The starting design is an antibody Fv whose heavy chain (HC) and light chain (LC) loops sit against a largely helical patch of the UPF0235 protein DWH78_15465, from Planctomycetota. All the structures and binding effects here are computed, not measured.

Target: MTLSESWASCVKHLRGSVATLSELSAALLQTPDGVVIRVYVQPKARREQIVGMHGDRLKLAVTEPPDKGKATAAVLRLLAASVNIAPSQTETIRGDISRQKDVLLRGLTVPQVAAAILEVLKIAR

Starting design: VH: EVQLVESGGGLVQPGGSLRLSCAASGFTFDDYGMHWVRQAPGKGLEWVASIYPDYGFTYYADSVKGRFTISADTSKNTAYLQMNSLRAEDTAVYYCARLARLESPTSGYYFDYWGQGTLVTVSS VL: DIQMTQSPSSLSASVGDRVTITCRASQSIVRGVAWYQQKPGKAPKLLIYSTSNLQSGVPSRFSGSRSGTDFTLTISSLQPEDFATYYCQQFQVAKFMATFGQGTKVEIK

Predicted complex (target, then binder):
């Protein structure tokens, strides 16, 4: 066994419930316009955070209620901040009234988004 | 306590190679991005390269792409900078620095600990 | 790439003076900046992170602020140990690279 072959398993144990790159990649799709990220949204949470994986989606918590697009707007702001783009570079492409949303992050690549999200997942430890 | 110790600097001819080491202690090495930042004599700080051991990602400044390779050995808590095809303009003190964890999704990225540096001189 | 233009490049001041150093980003940045102090022959030392937060052990005479793309380091009453070179730094998340200002040398008058 080489160190590279056990790397992903080791990282997962050290991080507790923090998503691995392999797990997070299931939520990310490269397109010509940027990255589509598949998320699961928990509205009315005590704080905003990127929580970890919920199935094949990235679970996000936002403090806003689901009403009148408030939770969606908070999701877009949280994602934009997390990957260091303007909110105008984000767009919900599916799931406007659902906890399950697909969001376009314009002008980014999957490696860029994955690295940024994994850094944010280190918060609060 | 967190410590970063660079080694491997020295005098080398143009076109030569050198490998720098950054030995880390006092923290969980795999959890942090490790960066090389250099400073030419009398000049400012210039970012060179980074490695994120838990992801395996590496990043390079345009000035060193194709010539330098950053790597890490997590079993030794050590980052390395392999420098090939060295040029006079690569003469600098090379620091390793640890990237701090974020405090919030919008907080800044910054280097909370630095080594003392190792001098690389590229001269005929 | 985002450039950080630091001013002035040097200044002379007396003990007790208020010193202001400015760093301008060439584009809007989301995450703010860090400030480092470097004395001759030593590694940089973190003073301020995330624009305005003092690192542990840094005296309260140091402060940081932001107005748009302008970031400011202020020393409210300069002390003898503050004669050093100061650098601002931002981080481009998309490239995972740091960018430093060119430095401001604070010298005794």
């Amino acid at each position: 066994m080489t160190l590279s072959e056990s790397w992903a398993s080791c990282v997962k144990h050290l991080r507790g419930s923090v998503a691995t790159l392999s797990e997070l990649s299931a939520a990310l799709l490269q397109t010509p316009d940027g990255v589509v990220i598949r998320v699961y949204v928990q509205p009315k949470a005590r704080r905003e955070q990127i929580v970890g994986m919920h199935g094949d989606r990235l679970k996000l918590a936002v403090t806003e209620p689901p009403d009148k697009g408030k939770a969606t707007a908070a999701v877009l702001r949280l994602l934009a901040a997390s990957v260091n783009i303007a909110p105008s570079q984000t767009e919900t492409i599916r799931g406007d009234i659902s906890r399950q949303k697909d969001v376009l992050l314009r002008g980014l690549t999957v490696p860029q988004v994955a690295a940024a999200i994994l850094e944010v997942l280190k918060i609060a430890r | 306590e967190v410590q970063l110790v660079e080694s491997g600097g020295g005098l080398v001819q143009p076109g030569g190679s050198l490998r720098l080491s950054c030995a880390a202690s006092g923290f969980t090495f795999d959890d942090y991005g490790m960066h090389w930042v250099r400073q030419a004599p009398g000049k400012g700080l210039e970012w060179v390269a980074s490695i994120y051991p838990d992801y395996g990602f590496t990043y390079y400044a345009d000035s060193v792409k194709g010539r330098f390779t950053i790597s890490a050995d997590t079993s030794k808590n050590t980052a390395y900078l392999q420098m090939n095809s060295l040029r006079a303009e690569d003469t600098a003190v090379y620091y390793c620095a640890r990237l701090a964890r974020l405090e919030s999704p919008t907080s800044g990225y910054y280097f909370d600990y630095w080594g003392q540096g190792t001098l690389v001189t590229v001269s005929s | 790439d985002i450039q950080m233009t630091q001013s002035p490049s040097s200044l002379s001041a007396s003990v007790g003076d208020r010193v202001t150093i400015t760093c301008r980003a060439s584009q809007s940045i989301v995450r703010g900046v860090a400030w480092y102090q470097q004395k001759p022959g030593k590694a940089p030392k973190l003073l301020i992170y995330s624009t305005s937060n003092l690192q542990s052990g840094v005296p309260s005479r140091f402060s940081g602020s932001r107005s748009g793309t302008d970031f400011t380091l202020t020393i409210s009453s300069l002390q003898p140990e503050d004669f050093a070179t100061y650098y601002c730094q931002q981080f481009q998340v998309a490239k995972f690279m740091a960018t430093f200002g060119q430095g401001t040398k604070v010298e005794i008058k």

Numbering runs sequentially along each chain, and residues without an HC or LC label belong to the target. The HC loops gather around Glu119, Lys122 and Ile123, while the LC reaches Ala81, Asn84 and Gln112. Each mutant is compared with the reference, the best design so far.

HC Asp54 forms a salt bridge with Lys122, and LC Phe96 packs against Ala115, Ala116 and Glu119. Is binding worse or better with HC Asp54→Glu and LC Phe96→Met?

Prediction: Much worse. The mutant has no reliable placement on the target, so contacts cannot tell us why.

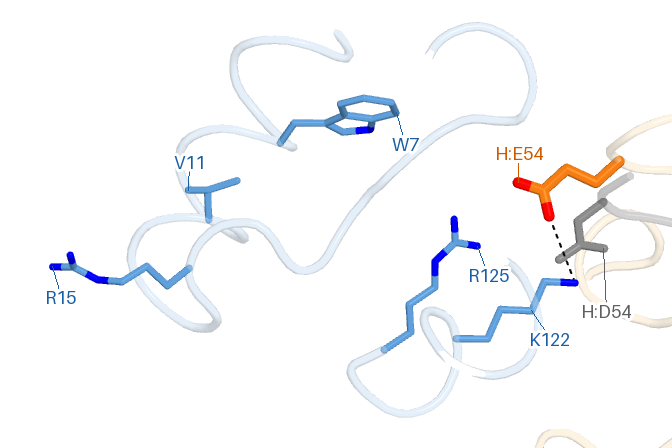
HC Asp54→Glu near Arg15, Lys122 and Arg125, with the old side chain in gray, the new in orange and target residues in blue. The close-ups each come from a single predicted structure, whose polar contacts are dashed; only those that persist from model to model count as bonds in the text.

HC Tyr55 packs and hydrogen-bonds along Leu118, Glu119 and Lys122, HC Leu102 rests on Val120 and Ile123, HC Ser104 grazes Ile123, and LC Arg31 hydrogen-bonds to the backbone of Ala81 and Ser82. What happens with HC Tyr55→Gln, HC Leu102→Asn, HC Ser104→Pro and LC Arg31→Phe?

Prediction: Binding gets far weaker, with no convincing pose. Giving up hydrophobic packing and backbone hydrogen bonds together may be too costly.

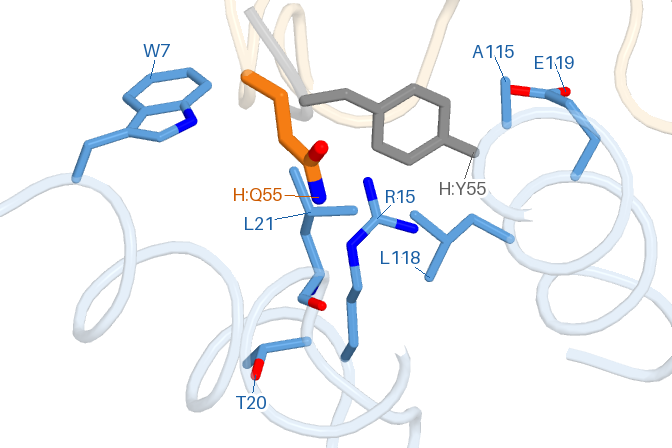
HC Tyr55→Gln, overlaid on the reference pose, near Leu21, Leu118 and Glu119.

HC Gly56 makes no lasting contact, and HC Arg101 only brushes Lys122 and Arg125. Does binding rise after HC Gly56→Thr and HC Arg101→Tyr?

Prediction: No, it falls sharply, and the pose is uncertain. Such sparse contacts do not explain the loss, though glycine may allow a loop shape that threonine resists.

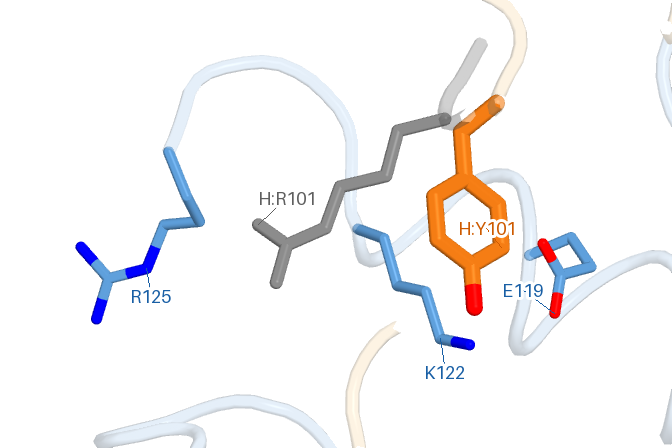
HC Arg101→Tyr, overlaid on the reference pose, beside Glu119, Lys122 and Arg125.

Suppose a colleague expects poorer binding from HC Asp54→Glu with HC Leu102→Pro, which alters both the Lys122 salt bridge and the packing on Val120 and Ile123. Is that so?

Prediction: Yes, far poorer, with no clear binding mode. Proline shortens leucine's reach and constrains the backbone, but its share of the loss is unknown.

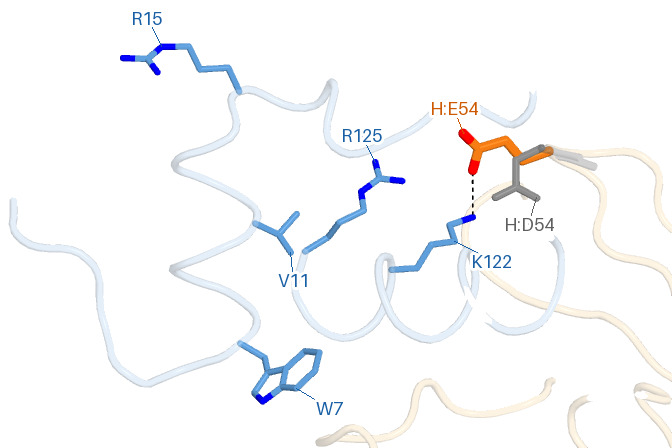
HC Asp54→Glu near Arg15, Lys122 and Arg125.

HC Tyr55 lies against Glu119 and its neighbors, and HC Pro105 against Leu78, Val120 and Ile123. Is binding worse or better with HC Tyr55→Glu and HC Pro105→Ser?

Prediction: Much worse, and no dependable pose emerges. Two rings give way to polar side chains, and the new acid may be repelled by Glu119.

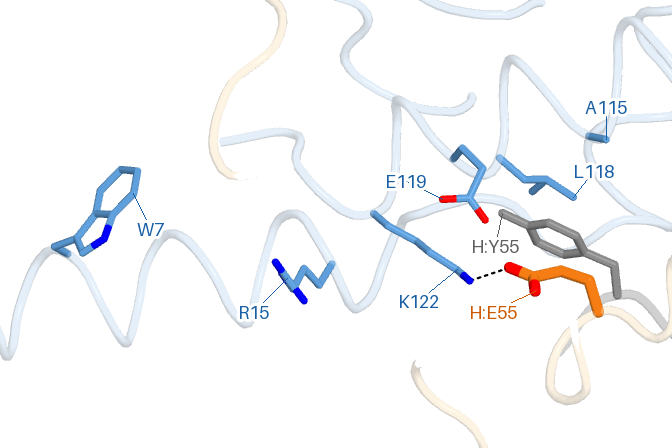
HC Tyr55→Glu near Ala115, Leu118, Glu119 and Lys122.

HC Leu99 and LC Lys95 make no steady contact, while HC Asp54 pairs with Lys122 and LC Phe96 covers Ala115, Ala116 and Glu119. What happens with HC Asp54→Glu, HC Leu99→Gln, LC Lys95→Pro and LC Phe96→Met?

Prediction: Binding improves greatly, and this mutant becomes the reference. In a shifted pose, HC Gln99 hydrogen-bonds to Glu119, and HC Glu54 bridges Lys122 and Arg125 while hydrogen-bonding to Ser17. LC Pro95 grazes Gln112, and LC Met96 has no steady partner.

The HC 54 and LC 96 substitutions fared badly as a pair, so adding HC Gln99 and LC Pro95 makes the difference. An amide donating a hydrogen bond to Glu119 is an appealing explanation, but those two additions are not separated.

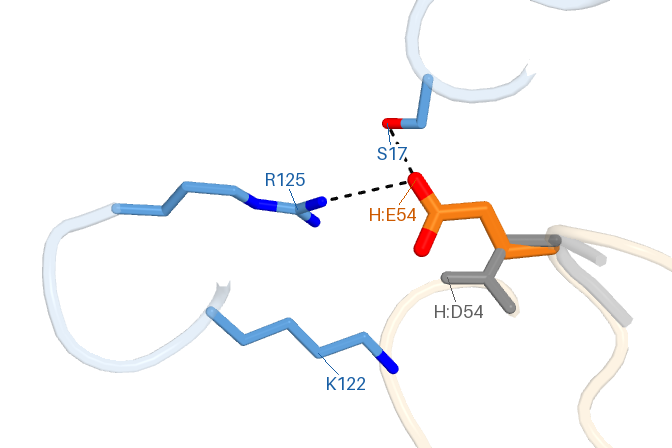
HC Asp54→Glu beside Ser17, Lys122 and Arg125, with the old binder overlaid on the new pose.

HC Asp30 has no regular partner, and HC Ser104 just reaches Ile123. Does binding rise after HC Asp30→Thr and HC Ser104→Leu?

Prediction: No, it drops steeply, without a settled pose. The old contacts offer little explanation.

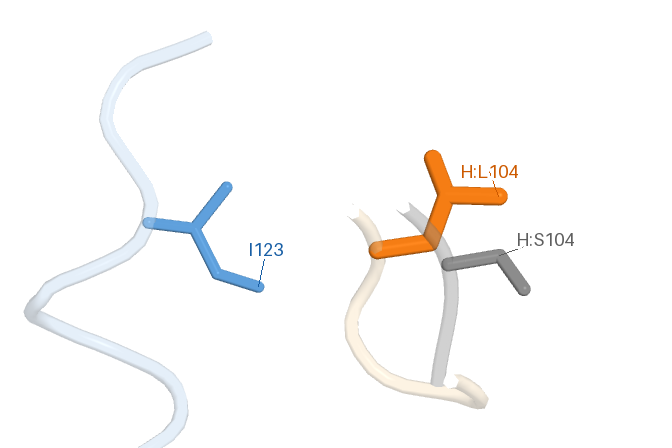
HC Ser104→Leu beside Ile123.

HC Pro105 now packs on Leu78, Ser82 and Val120, with HC Asp30 still making no steady contact. Would our colleague be right to expect weaker binding from HC Asp30→Asn and HC Pro105→Arg?

Prediction: Yes, much weaker, and the placement is unreliable. A long, charged arginine probably suits this mostly nonpolar patch less well than a compact ring.

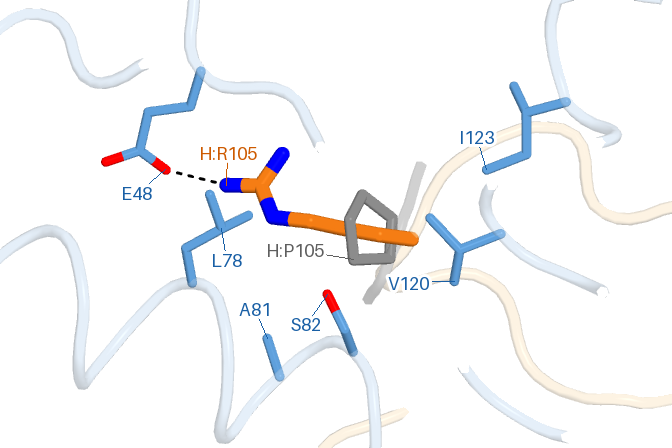
HC Pro105→Arg near Leu78, Ser82, Val120 and Ile123.

HC Arg101 packs on Lys122 and hydrogen-bonds to its backbone, close to the like-charged Arg125. HC Leu102 contacts Glu119, Val120 and Ile123. Is binding worse or better with HC Arg101→Tyr and HC Leu102→Trp?

Prediction: Far worse, with no credible pose. Two bulky aromatics may crowd the helix, outweighing any relief of charge repulsion.

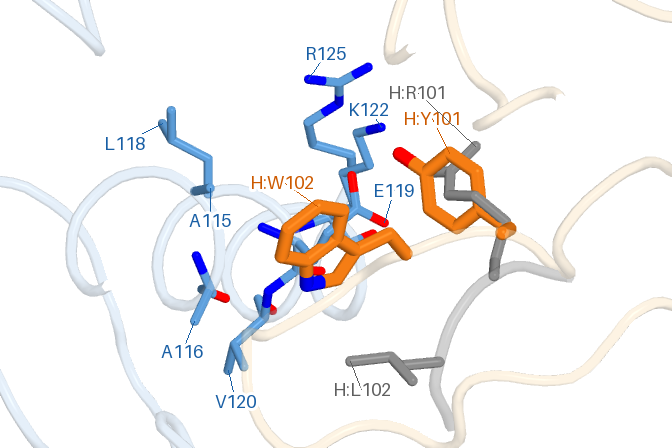
HC Arg101→Tyr and HC Leu102→Trp, overlaid on the reference pose, near Glu119, Val120, Lys122 and Arg125.

HC Tyr55 now rests on Ser17, Leu21 and Leu118, and HC Tyr109 on Glu119. What happens with HC Tyr55→Arg and HC Tyr109→Val?

Prediction: Binding weakens greatly, and the pose is unresolved. Amide, acid and base have each appeared at HC 55 in poorly scoring mutants, suggesting that the ring matters, although none was tested alone.

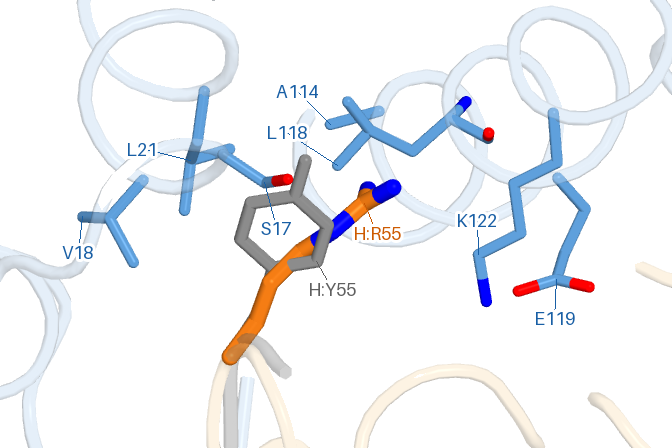
HC Tyr55→Arg, overlaid on the reference pose, near Ser17, Leu21 and Leu118.

HC Pro105 sits on Leu78, Ser82 and Val120, and HC Tyr109 leans on Glu119. Does binding rise after HC Pro105→Gly and HC Tyr109→Thr?

Prediction: No, it falls a long way, leaving no trustworthy pose. Both substitutions remove packing surface, and glycine may also loosen the loop.

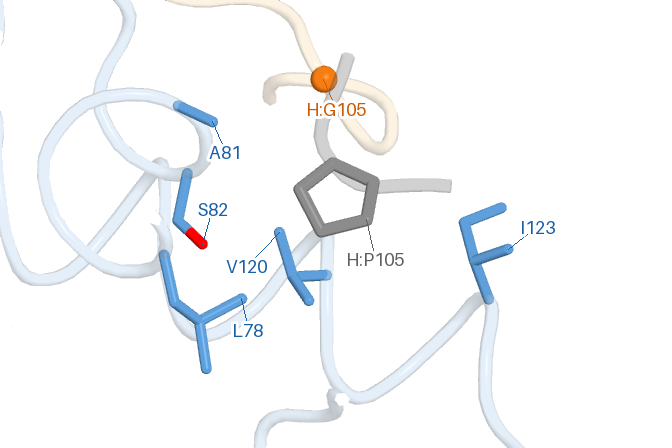
HC Pro105→Gly near Leu78, Ser82 and Val120.

HC Glu54 engages Ser17, Lys122 and Arg125, while LC Pro95 skims Gln112. Our colleague suspects that HC Glu54→Asp with LC Pro95→Arg binds more poorly. Does it?

Prediction: No, it binds more strongly and becomes the reference. HC Asp54 keeps only the Lys122 bridge and sits near the like-charged Glu119, while LC Arg95 finds no steady partner, so their own contacts do not explain the gain. The shifted pose might: HC Tyr55 gains packing on Ala115 and a hydrogen bond to Glu119, and HC Phe57 reaches Pro111, though some other contacts are lost.

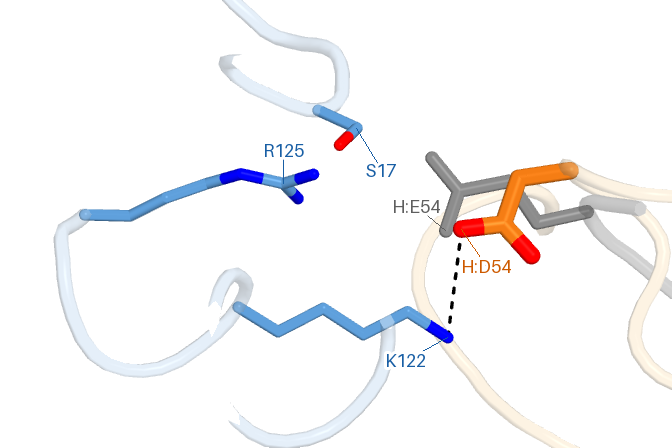
HC Glu54→Asp beside Ser17, Lys122 and Arg125.

HC Leu102 packs on Glu119, Val120 and Ile123, and LC Val93 on Asn84 and Ala116. Is binding worse or better with HC Leu102→Met and LC Val93→Gly?

Prediction: Much worse. HC Met102 keeps Val120 and Ile123 but loses Glu119, and LC Gly93 makes only glancing contacts. The pose moves, and HC Tyr55 lets go of Ala115 and Glu119. Thinner packing probably outweighs a new salt bridge from HC Asp31 to Arg15.

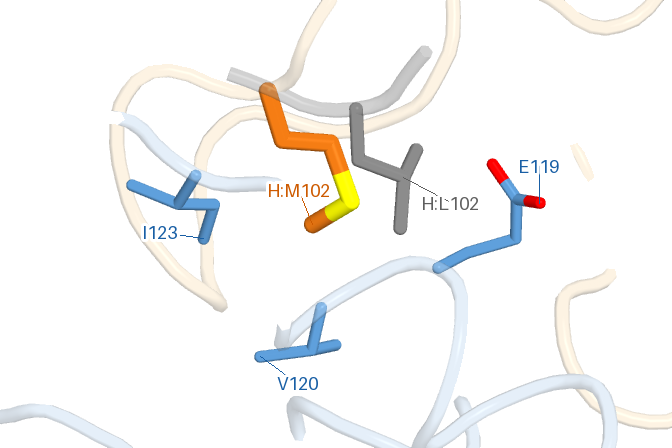
HC Leu102→Met beside Glu119, Val120 and Ile123.

HC Leu102 and HC Tyr109 both press on Glu119, with the leucine also covering Val120 and Ile123. What happens with HC Leu102→Ile and HC Tyr109→Phe?

Prediction: Binding gets far weaker, with no well-defined pose. These are conservative changes, so leucine's exact shape or tyrosine's hydroxyl may matter.

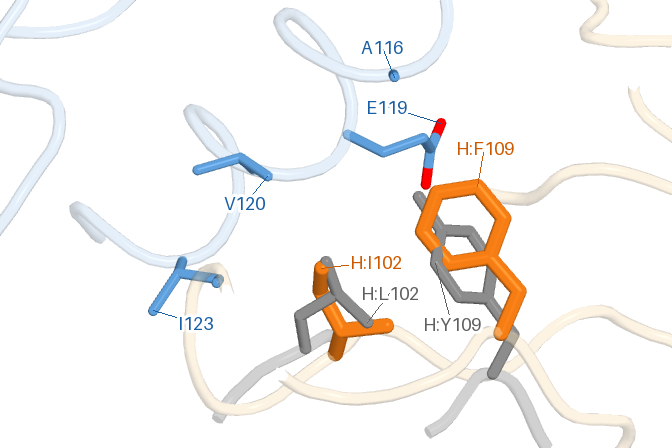
HC Leu102→Ile and HC Tyr109→Phe near Ala116, Glu119, Val120 and Ile123.

HC Asp31 pairs with Arg125 and hydrogen-bonds through backbone to Lys122, which also pairs with HC Asp54. HC Ser104 brushes Ile123, and LC Val30 brushes Asn84. Does binding rise after HC Asp31→Ser, HC Asp54→Glu, HC Ser104→Met and LC Val30→Gly?

Prediction: No, it falls sharply. HC Ser31 keeps the backbone bond but loses the salt bridge, HC Met104 adds no real packing, and LC Gly30 loses touch. HC Glu54 holds Lys122 and regains Ser17, but HC Tyr55 again loses Ala115 and Glu119. That loss and the missing Arg125 bridge plausibly contribute.

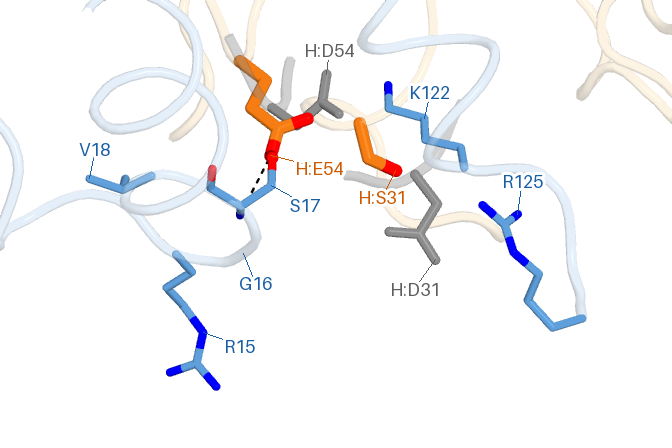
HC Asp31→Ser and HC Asp54→Glu near Ser17, Lys122 and Arg125.

The best design overall is the mutant that restores HC Asp54 and introduces LC Arg95. It differs from the start by HC Leu99→Gln, LC Lys95→Arg and LC Phe96→Met, and is predicted to bind far better, with a confidently modelled interface.

Final design: VH: EVQLVESGGGLVQPGGSLRLSCAASGFTFDDYGMHWVRQAPGKGLEWVASIYPDYGFTYYADSVKGRFTISADTSKNTAYLQMNSLRAEDTAVYYCARQARLESPTSGYYFDYWGQGTLVTVSS VL: DIQMTQSPSSLSASVGDRVTITCRASQSIVRGVAWYQQKPGKAPKLLIYSTSNLQSGVPSRFSGSRSGTDFTLTISSLQPEDFATYYCQQFQVARMMATFGQGTKVEIK

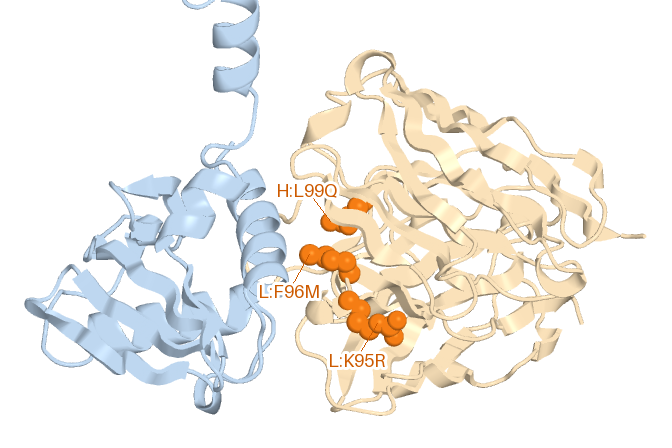
The whole final complex, with the target in pale blue, the binder in pale orange and side chains that differ from the start as orange spheres.

For this target, the predictions favor surrounding Glu119 with hydrogen-bond donors, HC Gln99 and HC Tyr55, and with packing from HC Tyr52 and HC Tyr109. They favor acids at HC 31 and HC 54 facing Arg125 and Lys122, aromatics at HC 55 and HC 57 over Leu21 and Ala115, and the nonpolar HC Leu102 and HC Pro105 across Leu78, Val120 and Ile123. On the light chain, LC Arg31 supplies hydrogen bonds to Ala81, Ser82 and Asn84, while LC Val93 covers Ala116.

They argue against polar or charged replacements for HC Tyr55 and HC Pro105, against glycine where a side chain packs, and against even modest changes to HC Leu102 and HC Tyr109. Because every mutant combines substitutions, these preferences are inferences from combinations, and no single residue's contribution is established.